The binder covers a surface of a Phyllobacterium DUF1902 domain-containing protein where strands, loops and a helix meet. Hydrophobic side chains lie there among many acidic ones.

Target sequence: MKKHTPSFVVSVFEEDGQWIAVNDDLPIATEAPSYSELLERVWEIAPEMAVLNGWVSDPKKLRLRFYIETDNSTAKAL

The binder is a nanobody, and it starts as: QVQLQESGGGLVQPGGSLRLSCAASGRSLSGAVGSWFRQAPGKEREFVAVALGSTGRTFYADSVQGRFTVSRDDAKNTVYLQMNSLKPEDTAVYYCAIAGLRDDGKYYFYWGQGTQVTVSS

The predicted pose of the binder on its target:
Amino acid sequence: MKKHTPSFVVSVFEEDGQWIAVNDDLPIATEAPSYSELLERVWEIAPEMAVLNGWVSDPKKLRLRFYIETDNSTAKAL
Amino acid sequence: QVQLQESGGGLVQPGGSLRLSCAASGRSLSGAVGSWFRQAPGKEREFVAVALGSTGRTFYADSVQGRFTVSRDDAKNTVYLQMNSLKPEDTAVYYCAIAGLRDDGKYYFYWGQGTQVTVSS
Repeated sequence: MKKHTPSFVVSVFEEDGQWIAVNDDLPIATEAPSYSELLERVWEIAPEMAVLNGWVSDPKKLRLRFYIETDNSTAKAL
Repeated sequence: QVQLQESGGGLVQPGGSLRLSCAASGRSLSGAVGSWFRQAPGKEREFVAVALGSTGRTFYADSVQGRFTVSRDDAKNTVYLQMNSLKPEDTAVYYCAIAGLRDDGKYYFYWGQGTQVTVSS
């Protein structure tokens, strides 16, 4: 049976000069000192995780959306 | 190659406590991000907790805030999850994940095999 979900929402928030990214399904949790560096780190690891977990067969087919949580009190629950 | 070995799962009564361990081998955890996820039968996987490598700051899912504590022991190359006041809804396979920089400057993310936690009377 072939079932896959090539699109994932990565939750992003910033606290005390660190940017954090989390996605439950890939999965990933990582950090970086800037948003642009965070995106680079997410794109370095997420395609491999998606292949390893059977979400995609081709890492180039992985699609991510980034949801930036700028109101921080709710983001800490993630 | 990093290998992660989770341990400490088991059967516990509601209100009880467990401490999960995630021992890393093949790479030092110093500076790495350590995290925990879980997946209950028939449900989607969910984030539980993360300990940042940069500051040591910790963040938790709303459902475990105040009951679970993530920590690390760099001398033992191990990440821990202390789970207190356990509830039946905490029943799940718990997975450790580690992220950091390799010696070649590339970022890595490694995933453990999971340890079963069952909370039932």

Its CDR2 loop lies against the target's strands, while CDR3 reaches the helix carrying target R41, E44, I45 and M49. Each design edits the incumbent, meaning the best binder so far. Every structure and outcome here is a computed view of the interface, not a laboratory measurement.

## Design 1: Y107M

In CDR3, Y107 packs against target R41, E44 and I45, with hydrogen bonds to T30 and, through the backbone, E44. Is Y107M predicted to raise affinity? No, it lowers it. The model cannot place the variant reliably. Losing tyrosine's ring and hydroxyl may be costly when the rest of the binder stays unchanged.

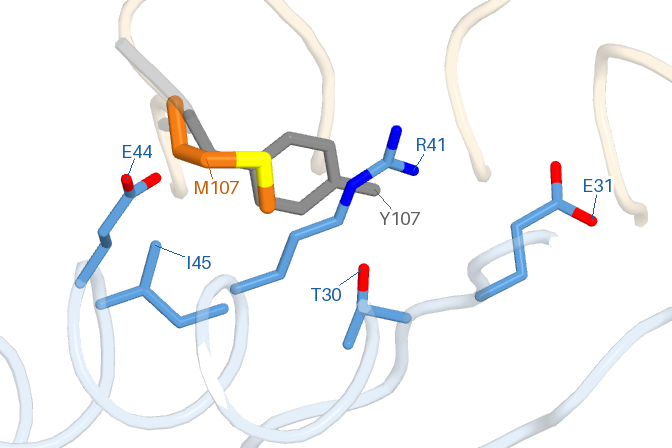
Y107M overlaid on the earlier pose, with the old side chain gray, the new one orange, and target residues including T30, R41 and I45 blue. These views use one predicted model apiece and draw its polar contacts as dashes; the description keeps to bonds found in a majority of the models.

## Design 2: F59K

F59 in CDR2 rests on target F13 and I20. Is the F59K variant predicted to bind more tightly than the incumbent? No, less tightly. No dependable pose emerges, but a charged lysine probably suits this hydrophobic patch poorly.

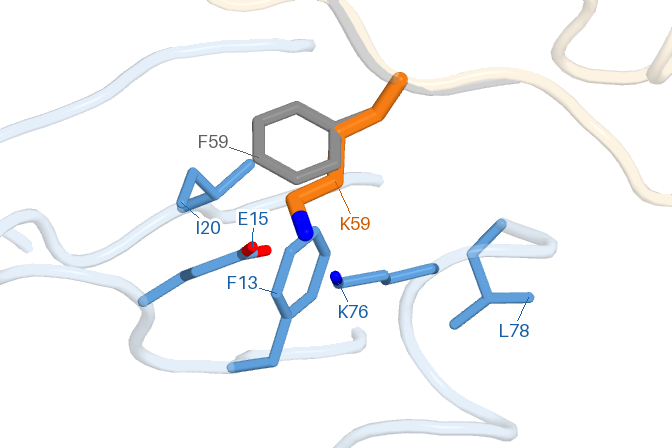
F59K on the earlier pose, near target F13, E15 and I20.

## Design 3: L52Y+Y107G

L52 in CDR2 touches target I20 and E31, while binder Y107 lies along the helix. True or false: L52Y+Y107G changes predicted binding very little. False; binding deteriorates. The new contacts are uncertain. Tyrosine may crowd the strands and glycine removes a packing side chain, so either could be responsible.

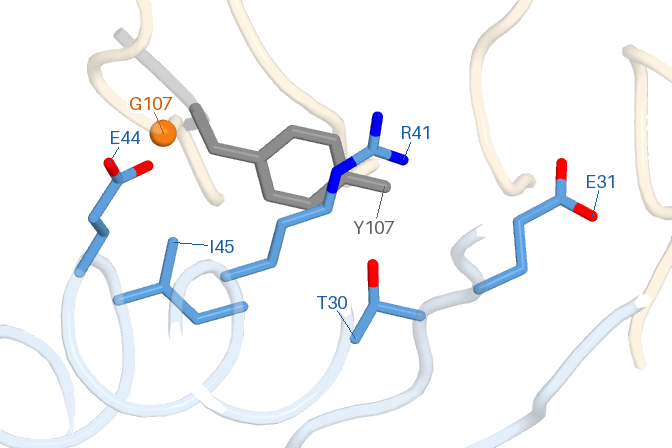
Y107G on the earlier pose, near target T30, R41 and I45.

## Design 4: L52Y+G53D

Binder L52 packs against target I20 and E31, and its neighbour G53 makes a backbone hydrogen bond to E31. Does L52Y+G53D bring a predicted gain in affinity? No, a loss. Placement is unclear. Aspartate may repel target E31, though tyrosine's bulk could also contribute.

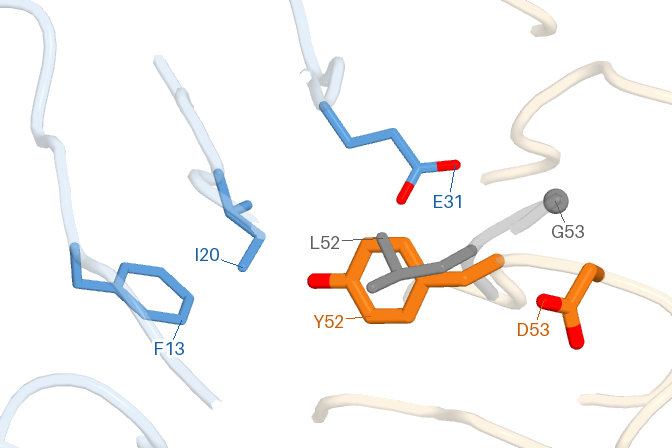
L52Y+G53D on the earlier pose, with target F13, I20 and E31.

## Design 5: L52R

L52R alone replaces the leucine lying against target I20 and E31. Is binding expected to tighten? No, it loosens. The model finds no convincing arrangement. Arginine could in principle pair with that glutamate, but leucine's compact hydrophobic shape seems to matter more.

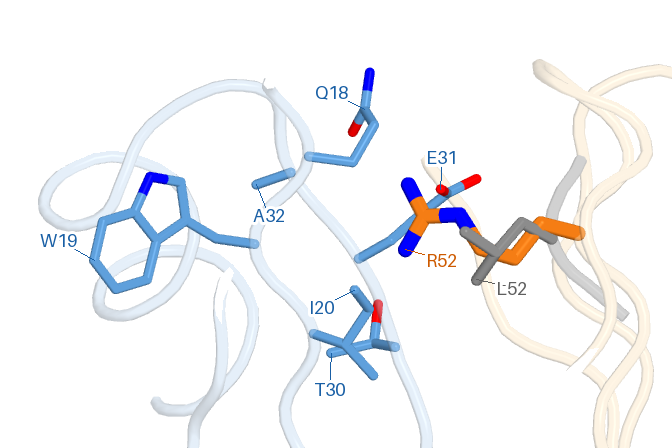
L52R on the earlier pose, near target Q18, I20 and E31.

## Design 6: L52G+F109Q

Binder L52 covers target I20 and E31, and F109 in CDR3 meets target I45 and M49. True or false: L52G+F109Q leaves modelled binding much the same. False; it worsens. The pose is unresolved. Hydrophobic side chains disappear from separate sites, and their effects cannot be told apart.

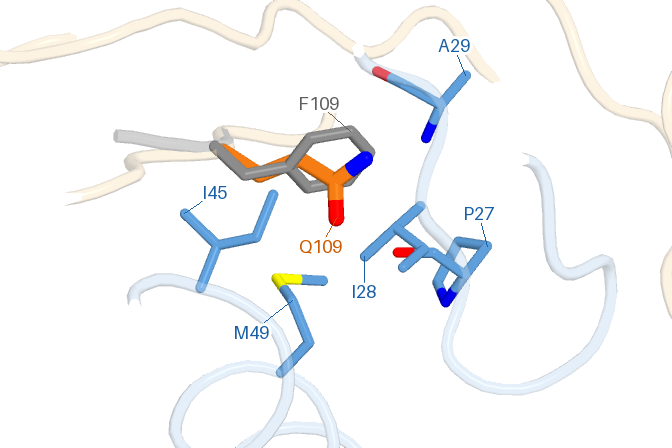
F109Q on the earlier pose, near target P27, I45 and M49.

## Design 7: F59M

F59M replaces the ring resting on target F13 and I20. Does computed affinity improve? No, it falls. There are no trustworthy contacts to inspect, but with lysine also losing here, the patch may prefer a flat ring to a flexible chain, even a hydrophobic one.

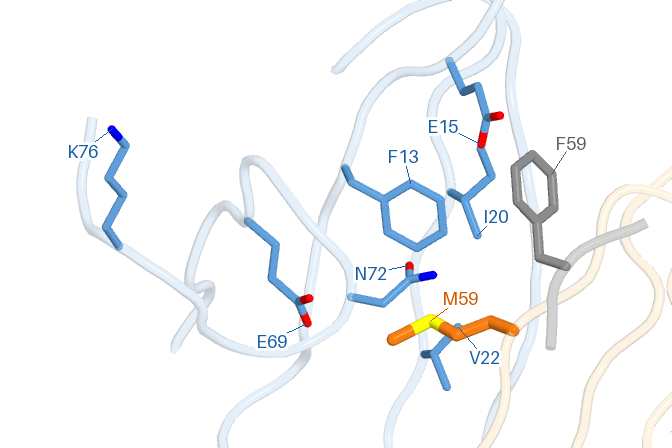
F59M with target F13, E15, I20 and V22.

## Design 8: S35G+R57P

S35 in CDR1 has no consistent target partner, whereas R57 in CDR2 forms salt bridges with target E15 and D16. Is S35G+R57P predicted to bind more tightly? No, less tightly. Its position is uncertain. Proline removes the charge and constrains the backbone, a plausible cause, although S35G may contribute.

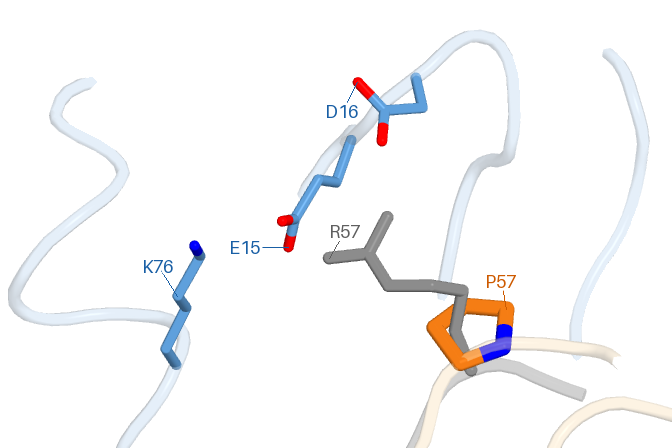
R57P on the earlier pose, near target E15 and D16.

## Design 9: S54N+F109R

S54 in CDR2 hydrogen-bonds to target E31 through side chain and backbone, and binder F109 contacts target I45 and M49. True or false: S54N+F109R hardly alters predicted binding. False; binding weakens. No reliable pose results. Asparagine may upset the hydrogen-bond geometry, or arginine may sit badly among hydrophobic neighbours.

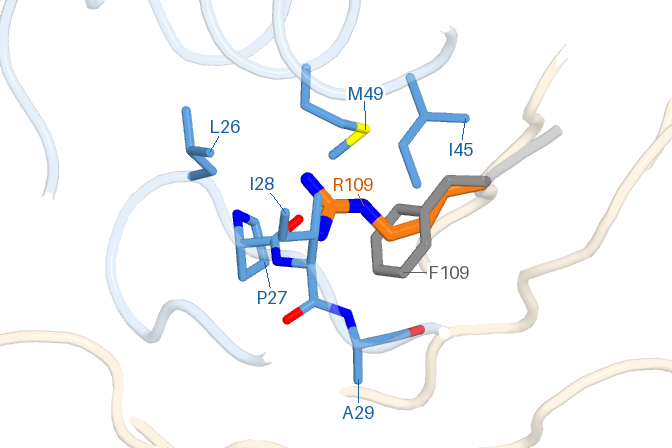
F109R on the earlier pose, near target P27, I45 and M49.

## Design 10: G53L

Binder G53 makes a backbone hydrogen bond to target E31. Does G53L increase modelled affinity? No, it reduces it. The variant is not placed with confidence. Glycine may permit a close approach or a loop shape that a side chain obstructs.

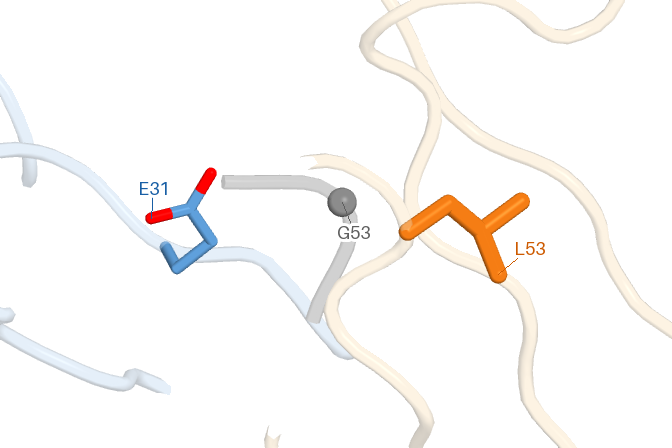
G53L beside target E31.

## Design 11: R57K

Binder R57 packs against target E15 and pairs with the charges of E15 and D16. Is the R57K variant predicted to bind more tightly? Yes, and it becomes the incumbent. Lysine keeps those interactions. Elsewhere, binder V33 gains packing against target T30, and binder R45 hydrogen-bonds to the backbone of target D25. The shorter side chain may let the binder settle better while preserving the charge.

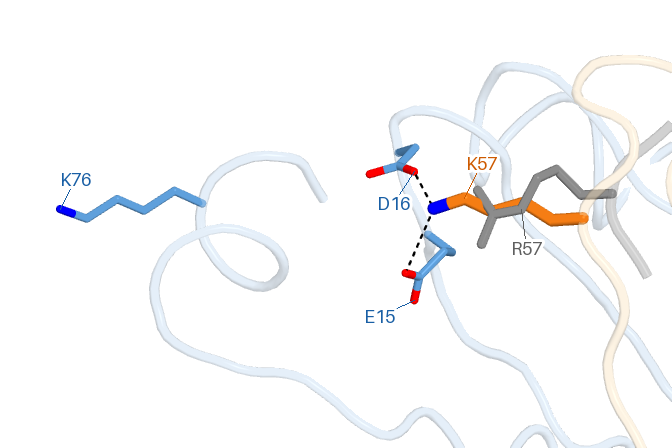
R57K with target E15 and D16.

## Design 12: Y107R+Y108W

Binder Y107 now hydrogen-bonds to target T30 and packs against T30, R41 and I45, while binder Y108 only grazes I45. True or false: Y107R+Y108W makes little difference to predicted binding. False; it deteriorates sharply. The new contacts cannot be trusted. Arginine may repel target R41, or tryptophan may crowd the loop.

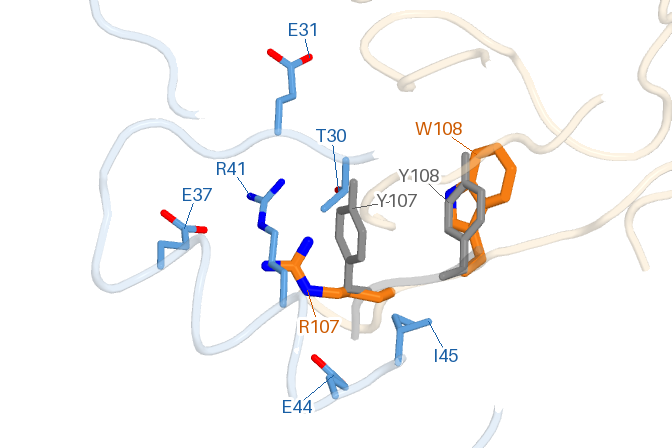
Y107R+Y108W on the earlier pose, near target T30, R41 and I45.

## Design 13: L52N

Binder L52 sits against target I20 and E31. Is L52N a predicted gain in affinity? No, a large loss. The model reaches no firm pose. Asparagine is close to leucine in size but polar, which suggests that this site needs hydrophobic character as well as fit.

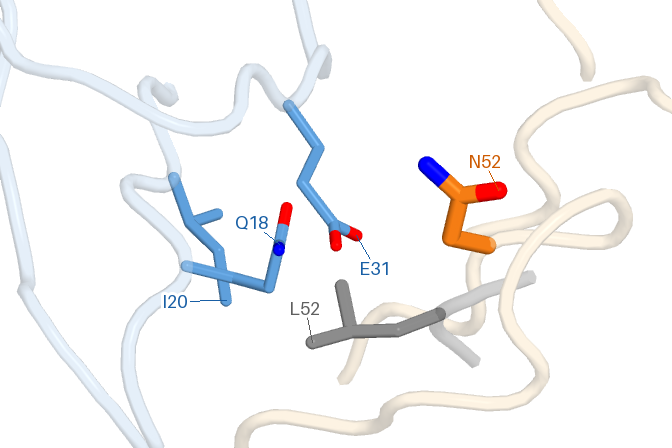
L52N with target Q18, I20 and E31.

## Design 14: Y108H

Y108 in CDR3 makes only glancing contact with target I45. Is Y108H expected to tighten binding? Yes, and it joins R57K in the incumbent. Histidine packs against target E48 and hydrogen-bonds to it, although binder K57 loses its packing against target E15. The smaller polar ring probably gives an underused position a useful partner.

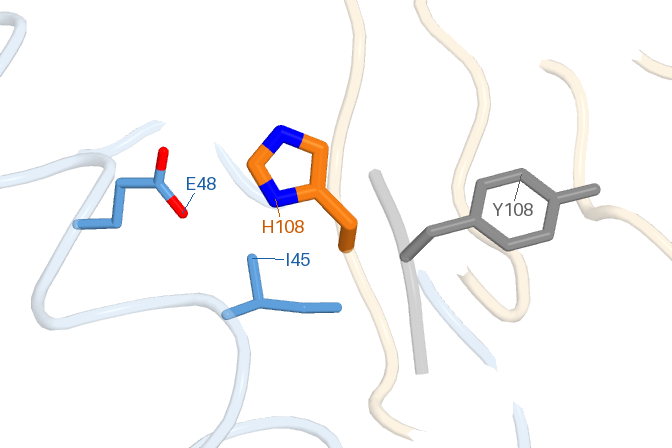
Y108H with target I45 and E48.

## Design 15: H108L+F109R

Binder H108 hydrogen-bonds to target E48, and binder F109 now touches target P27, I28, A29, I45 and M49. True or false: H108L+F109R barely changes computed binding. False; it becomes far weaker. Placement is unreliable. Leucine's side chain cannot keep the hydrogen bond, and arginine may bury a charge, but neither edit is tested alone.

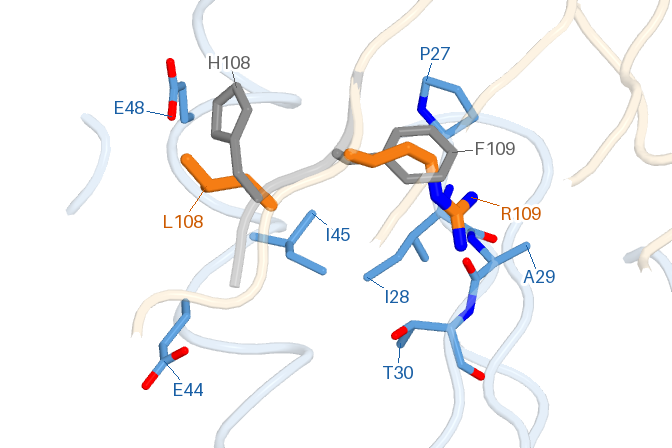
H108L+F109R on the earlier pose, near target P27, A29, I45 and E48.

## Design 16: L52K+G53L

Binder L52 packs against target I20 and E31, with binder G53 bonded to E31 through the backbone. Does L52K+G53L raise predicted affinity? No, it drops steeply. The binder shifts, and its K52 lies against target D24 and P27, forming a salt bridge with D24. Binder L53 finds no lasting partner, and hydrogen bonds vanish from binder S54 to target E31 and from binder R45 to target N53. The new salt bridge apparently cannot repay the loss of CDR2's original hold.

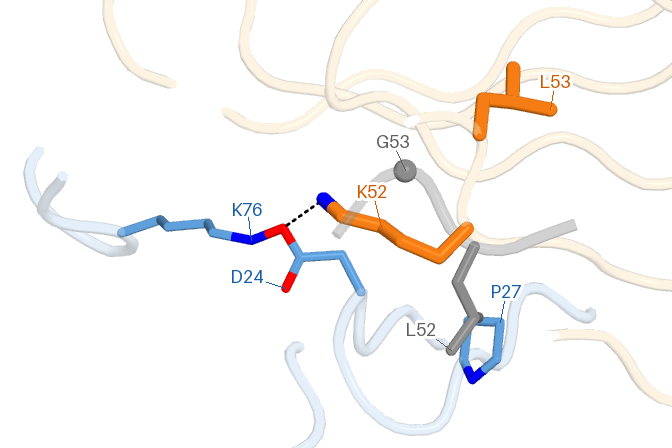
L52K+G53L near target D24 and P27, with the old binder overlaid on the new pose.

## Design 17: Y107M+F109Q

In the incumbent, Y107 packs against target R41 and I45, hydrogen-bonding to R41 and, through the backbone, E44. Binder F109 lies between the target's P27 to A29 stretch and its helix. Is Y107M+F109Q predicted to bind more tightly? Yes, and both edits are kept.

M107 retains the packing and the backbone bond. Q109 still touches target I45 and adds hydrogen bonds to the backbone of target P27 and A29, while binder A99 loses contact with target T30. The new bonds may outweigh the lost contacts. Yet Y107M loses alone in design 1, and F109Q loses alongside L52G, so the gain may depend on their pairing or on the edits already carried forward.

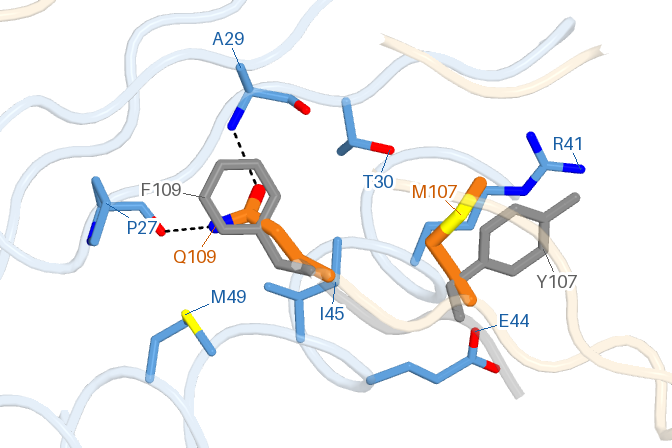
Y107M+F109Q with target P27, A29, R41, E44 and I45.

## The resulting binder

The best design overall is R57K+Y107M+Y108H+F109Q. It is predicted to bind far better than the starting nanobody, and its interface is modelled with confidence.

Final sequence: QVQLQESGGGLVQPGGSLRLSCAASGRSLSGAVGSWFRQAPGKEREFVAVALGSTGKTFYADSVQGRFTVSRDDAKNTVYLQMNSLKPEDTAVYYCAIAGLRDDGKMHQYWGQGTQVTVSS

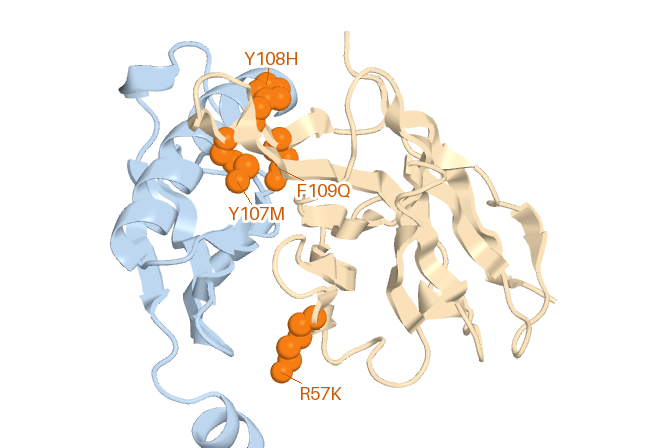
The whole final complex, with the target pale blue, the binder pale orange and the side chains that differ from the start as orange spheres.

## What this target wants

On the strands, the predictions favor a largely conserved CDR2: leucine at 52 against target I20, glycine at 53 and serine at 54 bonding to target E31, and phenylalanine at 59 over target F13 and I20. They favor a positive charge at 57 facing target E15 and D16, with lysine ahead of arginine.

In CDR3, they favor a side chain at 107 that packs against target R41 and I45, histidine at 108 to bond with target E48, and glutamine at 109 to reach the target's backbone. Methionine at 107 and glutamine at 109 are supported only as a pair, with K57 and H108 present.

The predictions argue against polar or charged residues at binder position 52, a side chain at 53, and losing the ring at 59. Arginine at 107 or 109 also looks unfavorable, though it appears only in combined edits. Acidic as this surface is, every design that adds a positive charge is predicted to bind less well.